Interviewer: The target is a DUF7344 domain-containing protein, or possibly one domain of it.

Target sequence: MCSQLSEPRCYVLLGARRRREVLRALQDLETPVSVRRLAEAIAASEPEERDRDIIERIHLTLHHNHLPRLAAAQVVDYDSDDGTVTQAANFGTLVGVLERVNASERPWADCME

Starting binder: QFAFDEEFKEIIKEFIKFLEENGLDSLDEEQIEILYKIYRHLKEKGHDAKKVFKEIYEEAIND

Computed backbone of the complex, before any changes:
């Protein structure tokens, strides 16, 4: 496992809202899934997003930024020629870290007081 | 701890300033909340939070 996912790398990946949205969408979708279908699923979860222009923008950022970074960490397998995505060896690891982060008890609002 | 909270406030101020300088939308409350939880986990595990957050907001340009 020469590309083993370090904890600091997990947190960098989880710092981007779009990558967290990718993880959630891939948990619910049958894979392999097209990047366009993934972008549509992400857009549908955002009630104020415009339809077609937003889907295209999401698709481009997934293709150029988020999927390559997730693939380099073996979180997904991204075939850029076919435009398809599947869960890879580190997918469950990264989702597990996200769930531990979400389960944290102390909200930022308490810190502001 | 107080030190964690003050360090995180500085990190977030820099993040917001960086986003504004690059013409990007600022952070909403939900994003700040999860970034704080990430920060706390980094500190509790002994990781370099400033380095991790520098990587996070440098990537934000490509959102």
């Amino acid at each position: 496992m020469c590309s083993q996912l370090s904890e600091p790398r997990c947190y960098v990946l989880l710092g981007a809202r779009r990558r967290r949205e990718v993880l959630r969408a891939l948990q619910d979708l049958e894979t392999p899934v097209s990047v366009r279908r993934l972008a549509e699923a992400i857009a549908a979860s955002e009630p104020e997003e415009r339809d077609r222009d937003i889907i295209e923008r999401i698709h481009l950022t997934l293709h150029h930024n988020h999927l390559p970074r997730l693939a380099a960490a073996q979180v997904v397998d991204y075939d850029s020629d076919d435009g398809t995505v599947t869960q890879a060896a580190n997918f469950g690891t990264l989702v597990g870290v996200l769930e531990r982060v979400n389960a944290s008890e102390r909200p930022w609002a308490d810190c502001m007081e | 701890q107080f030190a964690f909270d003050e360090e995180f406030k500085e990190i977030i101020k820099e993040f917001i300033k960086f986003l504004e300088e690059n013409g990007l939308d600022s952070l909403d409350e939900e994003q700040i909340e999860i970034l704080y939880k990430i920060y706390r986990h980094l500190k509790e595990k002994g990781h370099d939070a400033k380095k991790v957050f520098k990587e996070i907001y440098e990537e934000a340009i490509n959102d």

All structures and binding effects discussed here are predicted by computer rather than measured in a laboratory.

The first mutant combines H41D and E59Q. The binder's His41 touches target Tyr11, Arg100 and Val101 and hydrogen-bonds to Ser104, while its Glu59 pairs with target Arg9, Arg19 and Arg69. Would you expect a looser hold?

Designer: No, the predicted hold tightens, and this mutant becomes the parent for what follows. Asp41 gains a salt bridge to target Arg100 and a hydrogen bond to Tyr11, while Gln59 hydrogen-bonds to Arg19. The new charge pair plausibly helps, though neither replacement is tested alone.

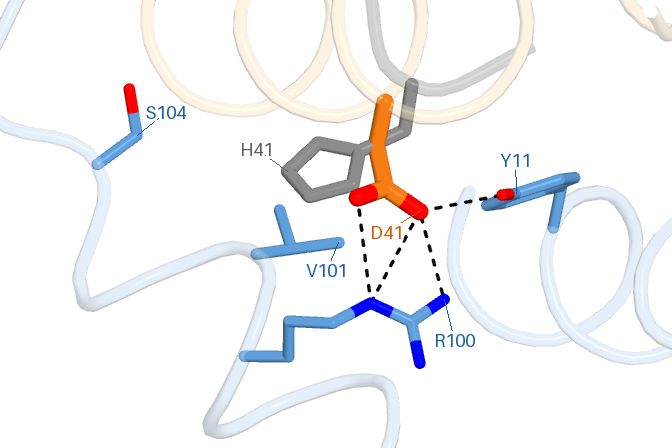
H41D beside target Tyr11, Arg100, Val101 and Ser104, with the old side chain gray, the new one orange and the target's residues blue. These views use one predicted model apiece and draw its polar contacts as dashes; the text goes by what most predictions agree on, which may be fewer bonds.

Interviewer: Next come D5E, I38S and Q59N. Asp5 touches target Cys111, Ile38 meets target Tyr11, Leu14 and Val101, and Gln59 bonds to target Arg19. What is the expected outcome?

Designer: Probably much diminished binding, with the binder shifting position. Glu5 keeps its contact, Ser38 retains only Tyr11, and Asn59 bonds to target Arg69 instead. A small polar serine likely leaves a hydrophobic patch underfilled.

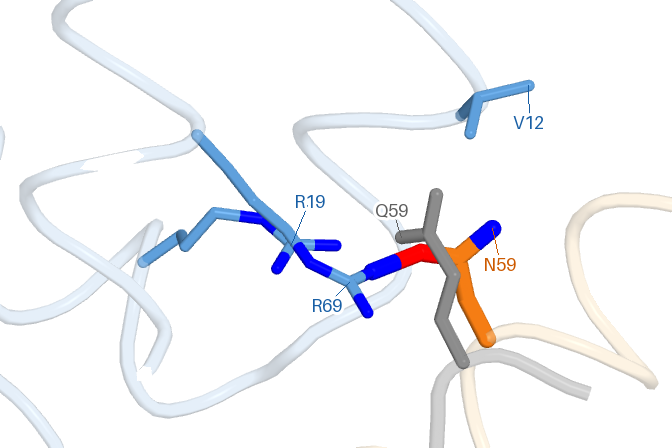
Q59N with target Val12, Arg19 and Arg69.

Interviewer: Phe8 has no stable partner, Gln31 hydrogen-bonds to target Arg17, and Leu35 grazes target Gly15. With F8Y, Q31R and L35E, would binding suffer?

Designer: Yes, predicted binding suffers badly, and the binder cannot be placed reliably. Arg31 might be repelled by the target's arginines, and Glu35 might bury a charge.

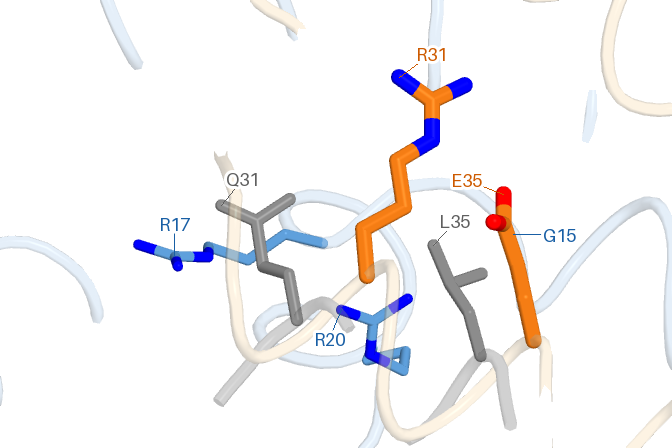
Q31R and L35E near target Gly15, Arg17 and Arg20.

Interviewer: Gln31 bonds to target Arg17, and Ile34 rests against target Arg20 and Val101. I propose that Q31S with I34V impairs recognition. True?

Designer: True, predicted recognition is impaired. Ser31 bonds to Arg20 instead, and Val34 no longer reaches Val101. The shorter side chains probably cover less of the target.

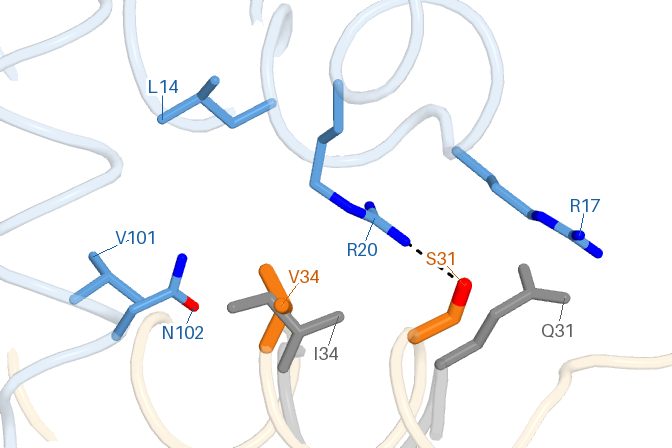
I34V and Q31S near target Leu14, Arg17, Arg20 and Val101.

Interviewer: Ile56 lies against target Val12 and Gly15, and Asn62 makes a backbone hydrogen bond with target Asn65. Should I56V with N62M loosen the hold?

Designer: Yes, the modelled hold loosens greatly, leaving no trustworthy arrangement. Valine may be too short to fit closely against that target helix, but methionine's share is unknown.

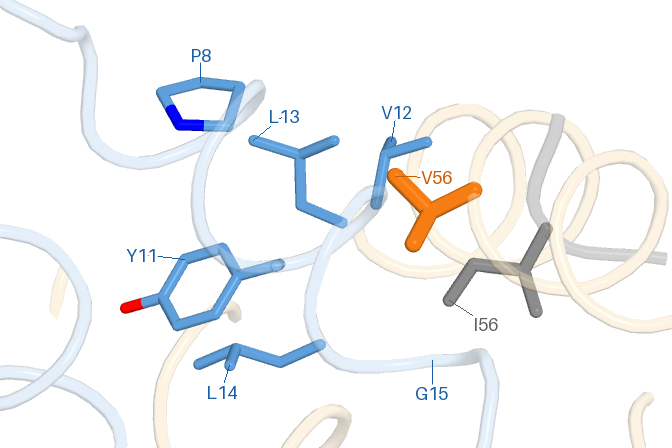
I56V, overlaid on the parent's pose, near target Tyr11, Val12 and Gly15.

Interviewer: Arg40 sits near the like-charged target Arg106, Gln59 bonds to target Arg19, and Asp63 engages target Arg19, Asn65 and His66. What do you expect from R40N, Q59V and D63W?

Designer: Probably far weaker binding, with no dependable predicted complex. Valine and tryptophan cannot accept side-chain hydrogen bonds from Arg19, so they likely suit this polar patch poorly.

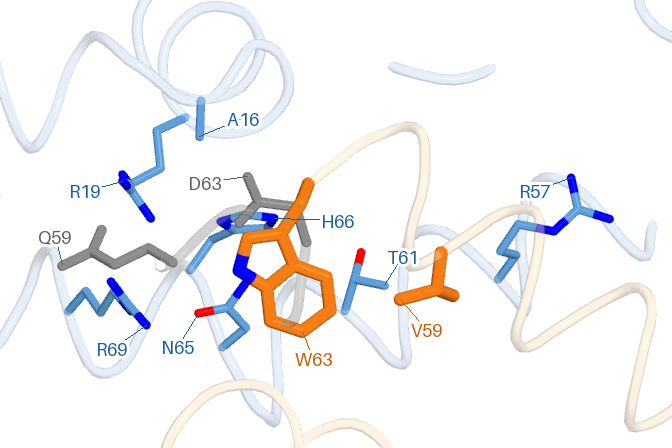
D63W and Q59V near target Arg19, Asn65, His66 and Arg69.

Interviewer: Take F8Y, L42G and H47N. Phe8 lacks a steady contact, Leu42 touches target Tyr11, and His47 meets target Glu7, Pro8 and Tyr11, hydrogen-bonding to Glu7. Would binding suffer?

Designer: Yes, severely in the prediction, which settles on no reliable docking. Glycine removes the leucine's surface and may destabilize the binder's second helix. F8Y also appears in an earlier setback, so it remains a suspect.

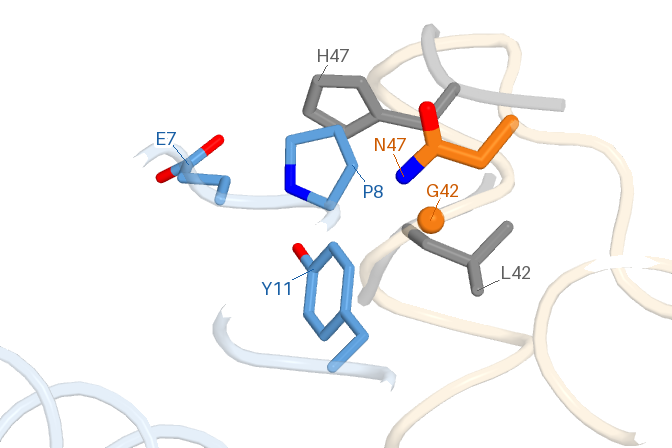
H47N and L42G, overlaid on the parent's pose, with target Glu7, Pro8 and Tyr11.

Interviewer: Ile34 touches target Arg20 and Val101, Tyr36 touches target Trp108 and Cys111, and Arg40 lies near target Arg106. Is it true that I34F, Y36F and R40Q impair recognition?

Designer: Not true; predicted recognition improves, making this the new parent. Phe34 additionally reaches target Leu14, Leu98 and Asn102, Phe36 adds Pro107, and Gln40 hydrogen-bonds to Ser104. The larger ring at 34 plausibly fills space between target helices, though the credit cannot be divided.

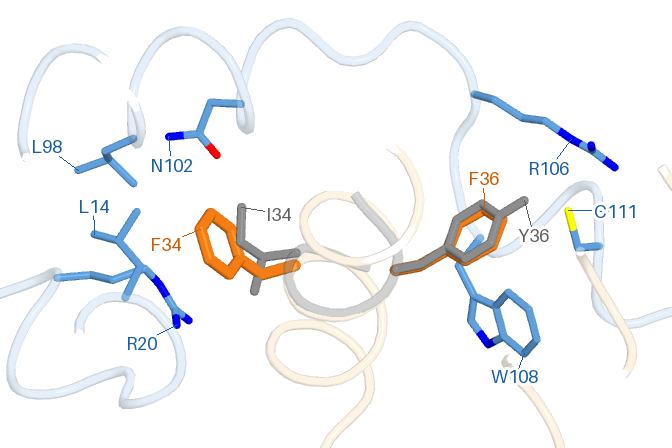
I34F and Y36F with target Leu14, Arg20, Leu98, Asn102, Trp108 and Cys111.

Interviewer: Asp5 now pairs with target Arg106, Lys9 touches target Trp108, and Gln40 bonds to target Ser104. Would you expect D5W, K9M and Q40Y to loosen the grip?

Designer: Yes, the computed grip loosens. Trp5 touches target Met112, Tyr40 touches Pro107, and Met9 finds no lasting partner. These nonpolar contacts apparently fail to repay the lost polar ones.

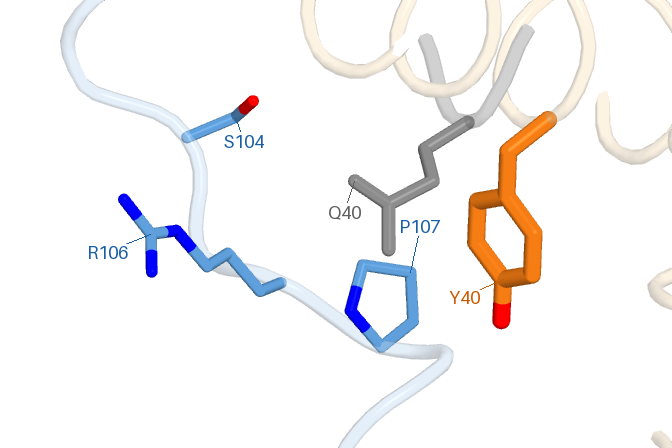
Q40Y with target Ser104, Arg106 and Pro107.

Interviewer: Gln40 bonds to target Ser104, and Lys45 lies against the like-charged target Arg100. What is the likely result of Q40R with K45R?

Designer: Binding is predicted to be about unchanged, so the parent stays. Arg40 bonds to Ser104 and the backbone of target Arg106, while Arg45 adds a salt bridge to target Glu7. Arginine thus seems tolerable at 40, which cautions against crediting its earlier removal.

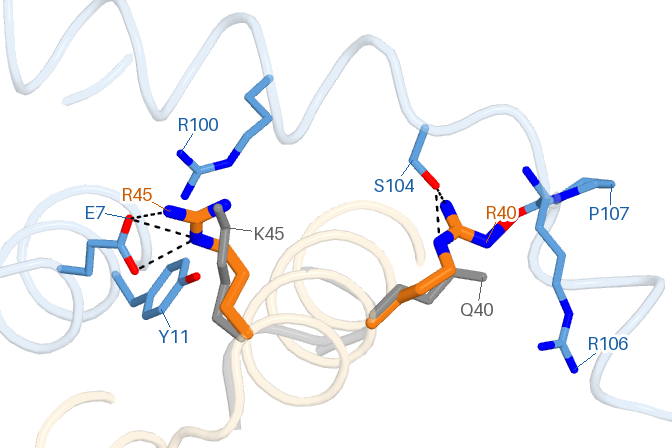
K45R and Q40R with target Glu7, Arg100, Ser104 and Arg106.

Interviewer: Glu33 touches target Pro107 and Trp108, Lys45 touches target Arg100, and His47 bonds to target Glu7. Would binding suffer from E33A, K45N and H47F?

Designer: No, in the model it roughly holds steady, and the parent is kept. Ala33 still touches Trp108, Asn45 makes only glancing contact, and Phe47 covers target Glu7, Pro8 and Tyr11. A ring at 47 may matter more than the hydrogen bond.

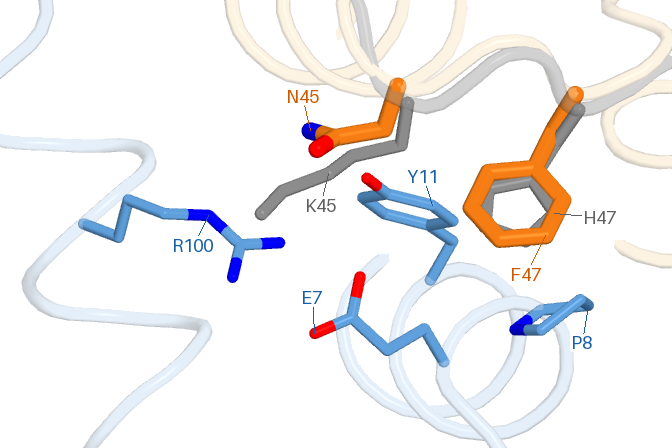
H47F and K45N with target Glu7, Pro8, Tyr11 and Arg100.

Interviewer: Phe8 touches target Trp108, Asp41 bonds to target Tyr11 and Arg100, and Lys45 touches that arginine too. Suppose I say F8L, D41E and K45N impair recognition?

Designer: The prediction agrees, by a large margin. Leu8 loses Trp108 and Asn45 hardly reaches the target. Glu41 keeps the salt bridge but loses the Tyr11 hydrogen bond and target Val101. K45N is tolerated in the previous mutant, so I suspect the other replacements.

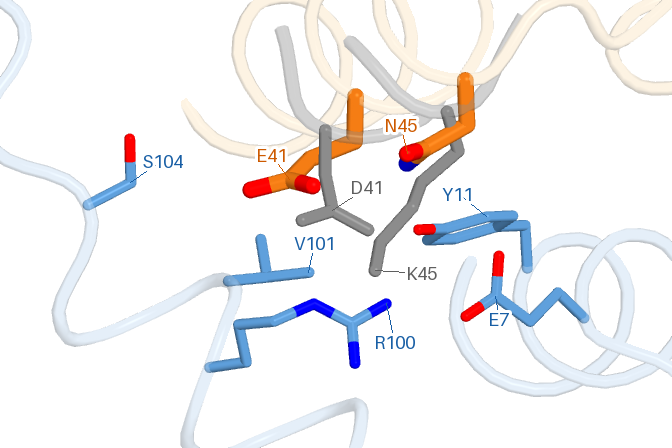
D41E and K45N with target Glu7, Tyr11, Arg100 and Val101.

Interviewer: Gln1 bonds to target Arg106, Asp41 to target Tyr11 and Arg100, and His47 to target Glu7. Should Q1R, D41I and H47M loosen the hold?

Designer: Yes, the predicted hold loosens. Arg1 only brushes target Glu113, Ile41 touches target Tyr11 and Val101 without polar bonds, and Met47 keeps just target Pro8. Losing the aspartate's bonds and the ring's coverage could both contribute.

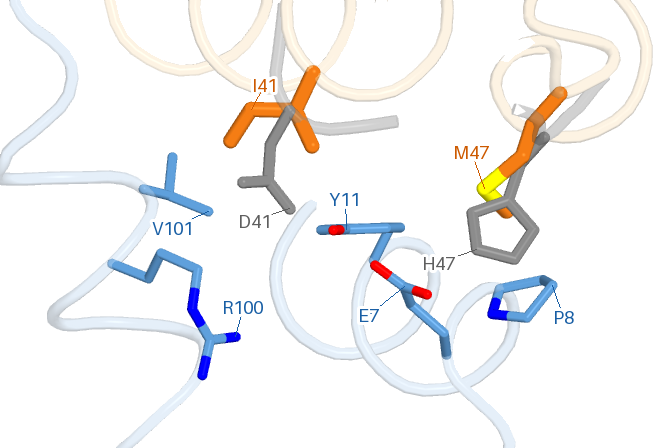
D41I and H47M with target Glu7, Pro8, Tyr11, Arg100 and Val101.

Interviewer: Asp28 forms a salt bridge with target Arg17, Gln31 leans on the same residue, and Leu42 touches target Tyr11. What outcome do you expect for D28E, Q31N and L42E?

Designer: Probably greatly diminished binding, and the binder moves. Glu28 loses the salt bridge, while Asn31 bonds to target Arg20 and the Arg17 backbone. Glu42 bonds to Tyr11 but sits near target Glu7, where repulsion is a plausible cost.

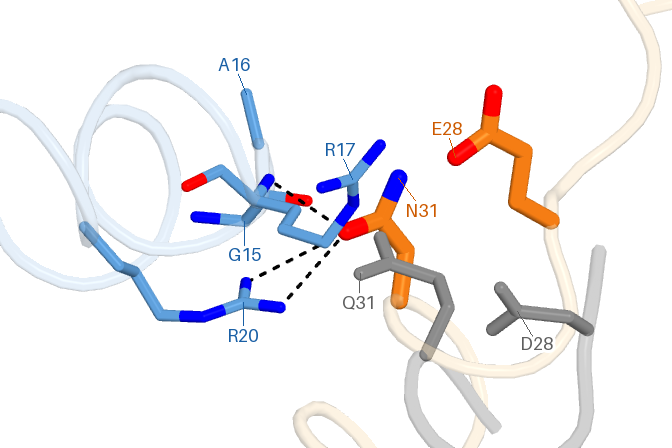
Q31N and D28E with target Gly15, Ala16, Arg17 and Arg20.

Interviewer: On the binder's third helix, Val52 touches target Tyr11 and Glu55 touches target Val12. With V52L and E55N, would binding suffer?

Designer: Yes, predicted binding falls sharply. Leu52 adds target Pro8, but Asn55 scarcely reaches Val12, and the binder's His47 and Glu33 lose contacts. Leucine might crowd a snug site, though the contacts do not clearly explain so large a drop.

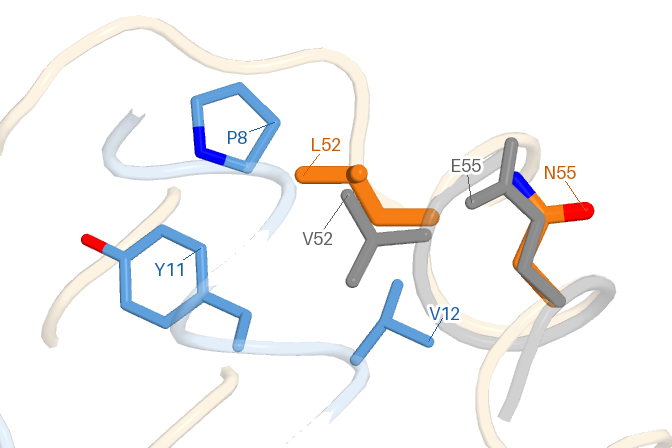
V52L and E55N with target Pro8, Tyr11 and Val12.

Interviewer: Gln31 touches target Arg17, Glu33 touches target Pro107 and Trp108, and Lys45 touches target Arg100. True or false: Q31E, E33G and K45R impair recognition?

Designer: False; computed recognition improves, and this becomes the parent. Glu31 forms salt bridges with target Arg17 and Arg20, Arg45 pairs with target Glu7, and Gly33 makes no steady contact. K45R brings no net gain alongside Q40R, so Glu31's charge match is an appealing explanation, though not an isolated one.

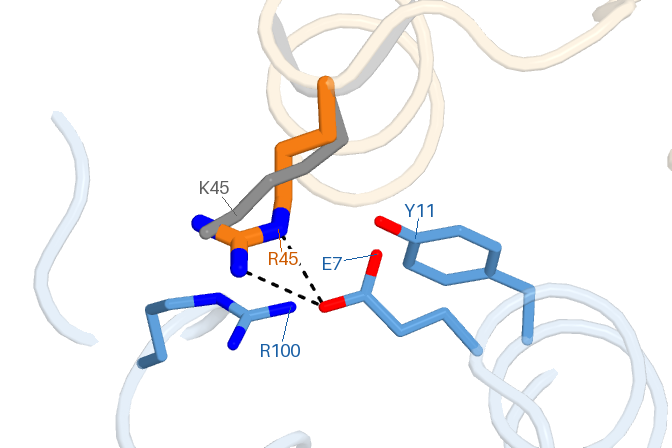
K45R with target Glu7, Tyr11 and Arg100.

Interviewer: Gln1 now has no regular partner, and Lys37 rests on target Val101. Would you expect Q1S with K37L to loosen the hold?

Designer: No, the predicted hold is about the same, and the parent stands. Ser1 stays unengaged and Leu37 touches target Glu105 instead, suggesting that lysine is dispensable here.

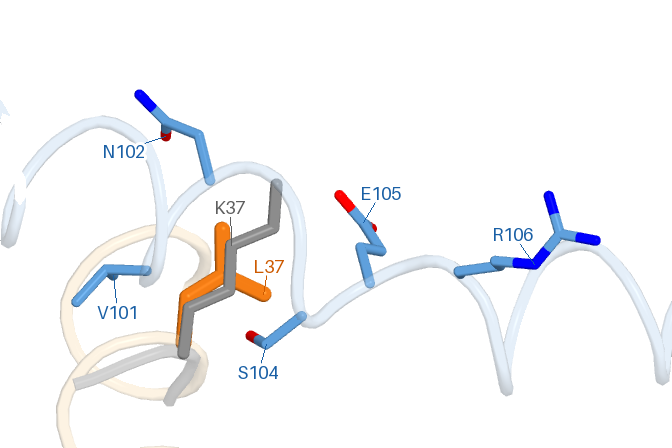
K37L with target Val101, Ser104 and Glu105.

Interviewer: Asp41 engages target Tyr11, Arg100 and Val101, while Arg45 pairs with target Glu7. What is expected from D41E with R45V?

Designer: Probably much weaker binding. Glu41 again keeps Arg100 but loses Val101 and the Tyr11 hydrogen bond. Val45 gives up the salt bridge, and the binder's His47 loses Glu7 and Tyr11. Both Glu41 mutants fare badly, suggesting that length matters as well as charge, although each also changes position 45.

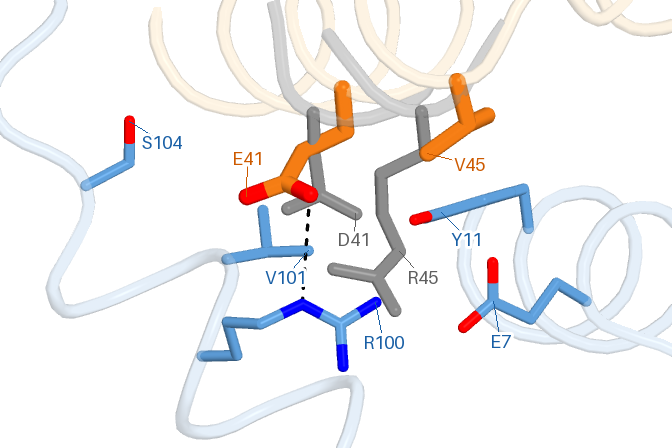
D41E and R45V with target Glu7, Tyr11, Arg100 and Val101.

Interviewer: Lys9 has no steady contact, and Lys37 touches target Val101. Would binding suffer with K9I and K37H?

Designer: No, it is predicted to stay about level, so the parent remains. Ile9 touches target Trp108, while His37 adds target Ser104 and a hydrogen bond to the Arg106 backbone. These extra contacts seem to bring no net benefit.

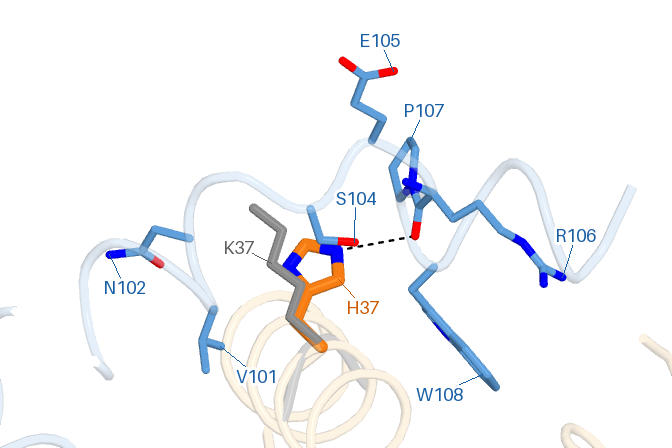
K37H with target Val101, Ser104 and Arg106.

Interviewer: Which design comes out best overall?

Designer: The parent carrying Q31E, E33G, I34F, Y36F, R40Q, H41D, K45R and E59Q. It is predicted to bind far better than the starting binder, with a confidently modelled interface.

Final sequence: QFAFDEEFKEIIKEFIKFLEENGLDSLDEEEIGFLFKIYQDLKERGHDAKKVFKEIYEQAIND

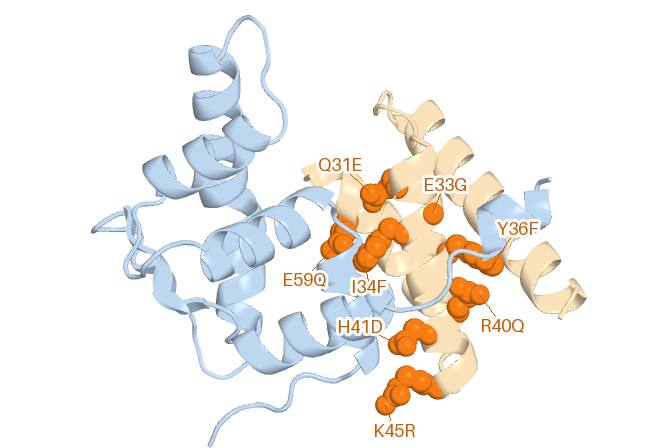
The final complex, with the target pale blue, the binder pale orange and side chains that differ from the start as orange spheres.

Interviewer: What does this target want from a binder?

Designer: Since the replacements come in groups, individual preferences are inferences. The predictions favor acidic residues facing the target's arginines: binder Asp28 and Glu31 at Arg17 and Arg20, Asp63 at Arg19, and a short Asp41 that reaches both Arg100 and Tyr11. Neutral Gln59 serves beside target Arg19 and Arg69, and Arg45 complements target Glu7.

They also favor close hydrophobic packing. Binder Ile38, Leu42, Val52 and a ring at 47 surround target Tyr11, while Ile56 covers target Val12 and Gly15. Phe34 fits against target Leu98 and Val101, and Phe36 against target Pro107 and Trp108. Binder positions 33 and 37 look more forgiving.

The predictions argue against shrinking the binder's residues at 34, 38, 42 or 56, enlarging Val52, or lengthening Asp41 or removing its charge. They also disfavor a positive charge at 31, an acid at 35 or 42, and hydrophobic side chains at 59 and 63.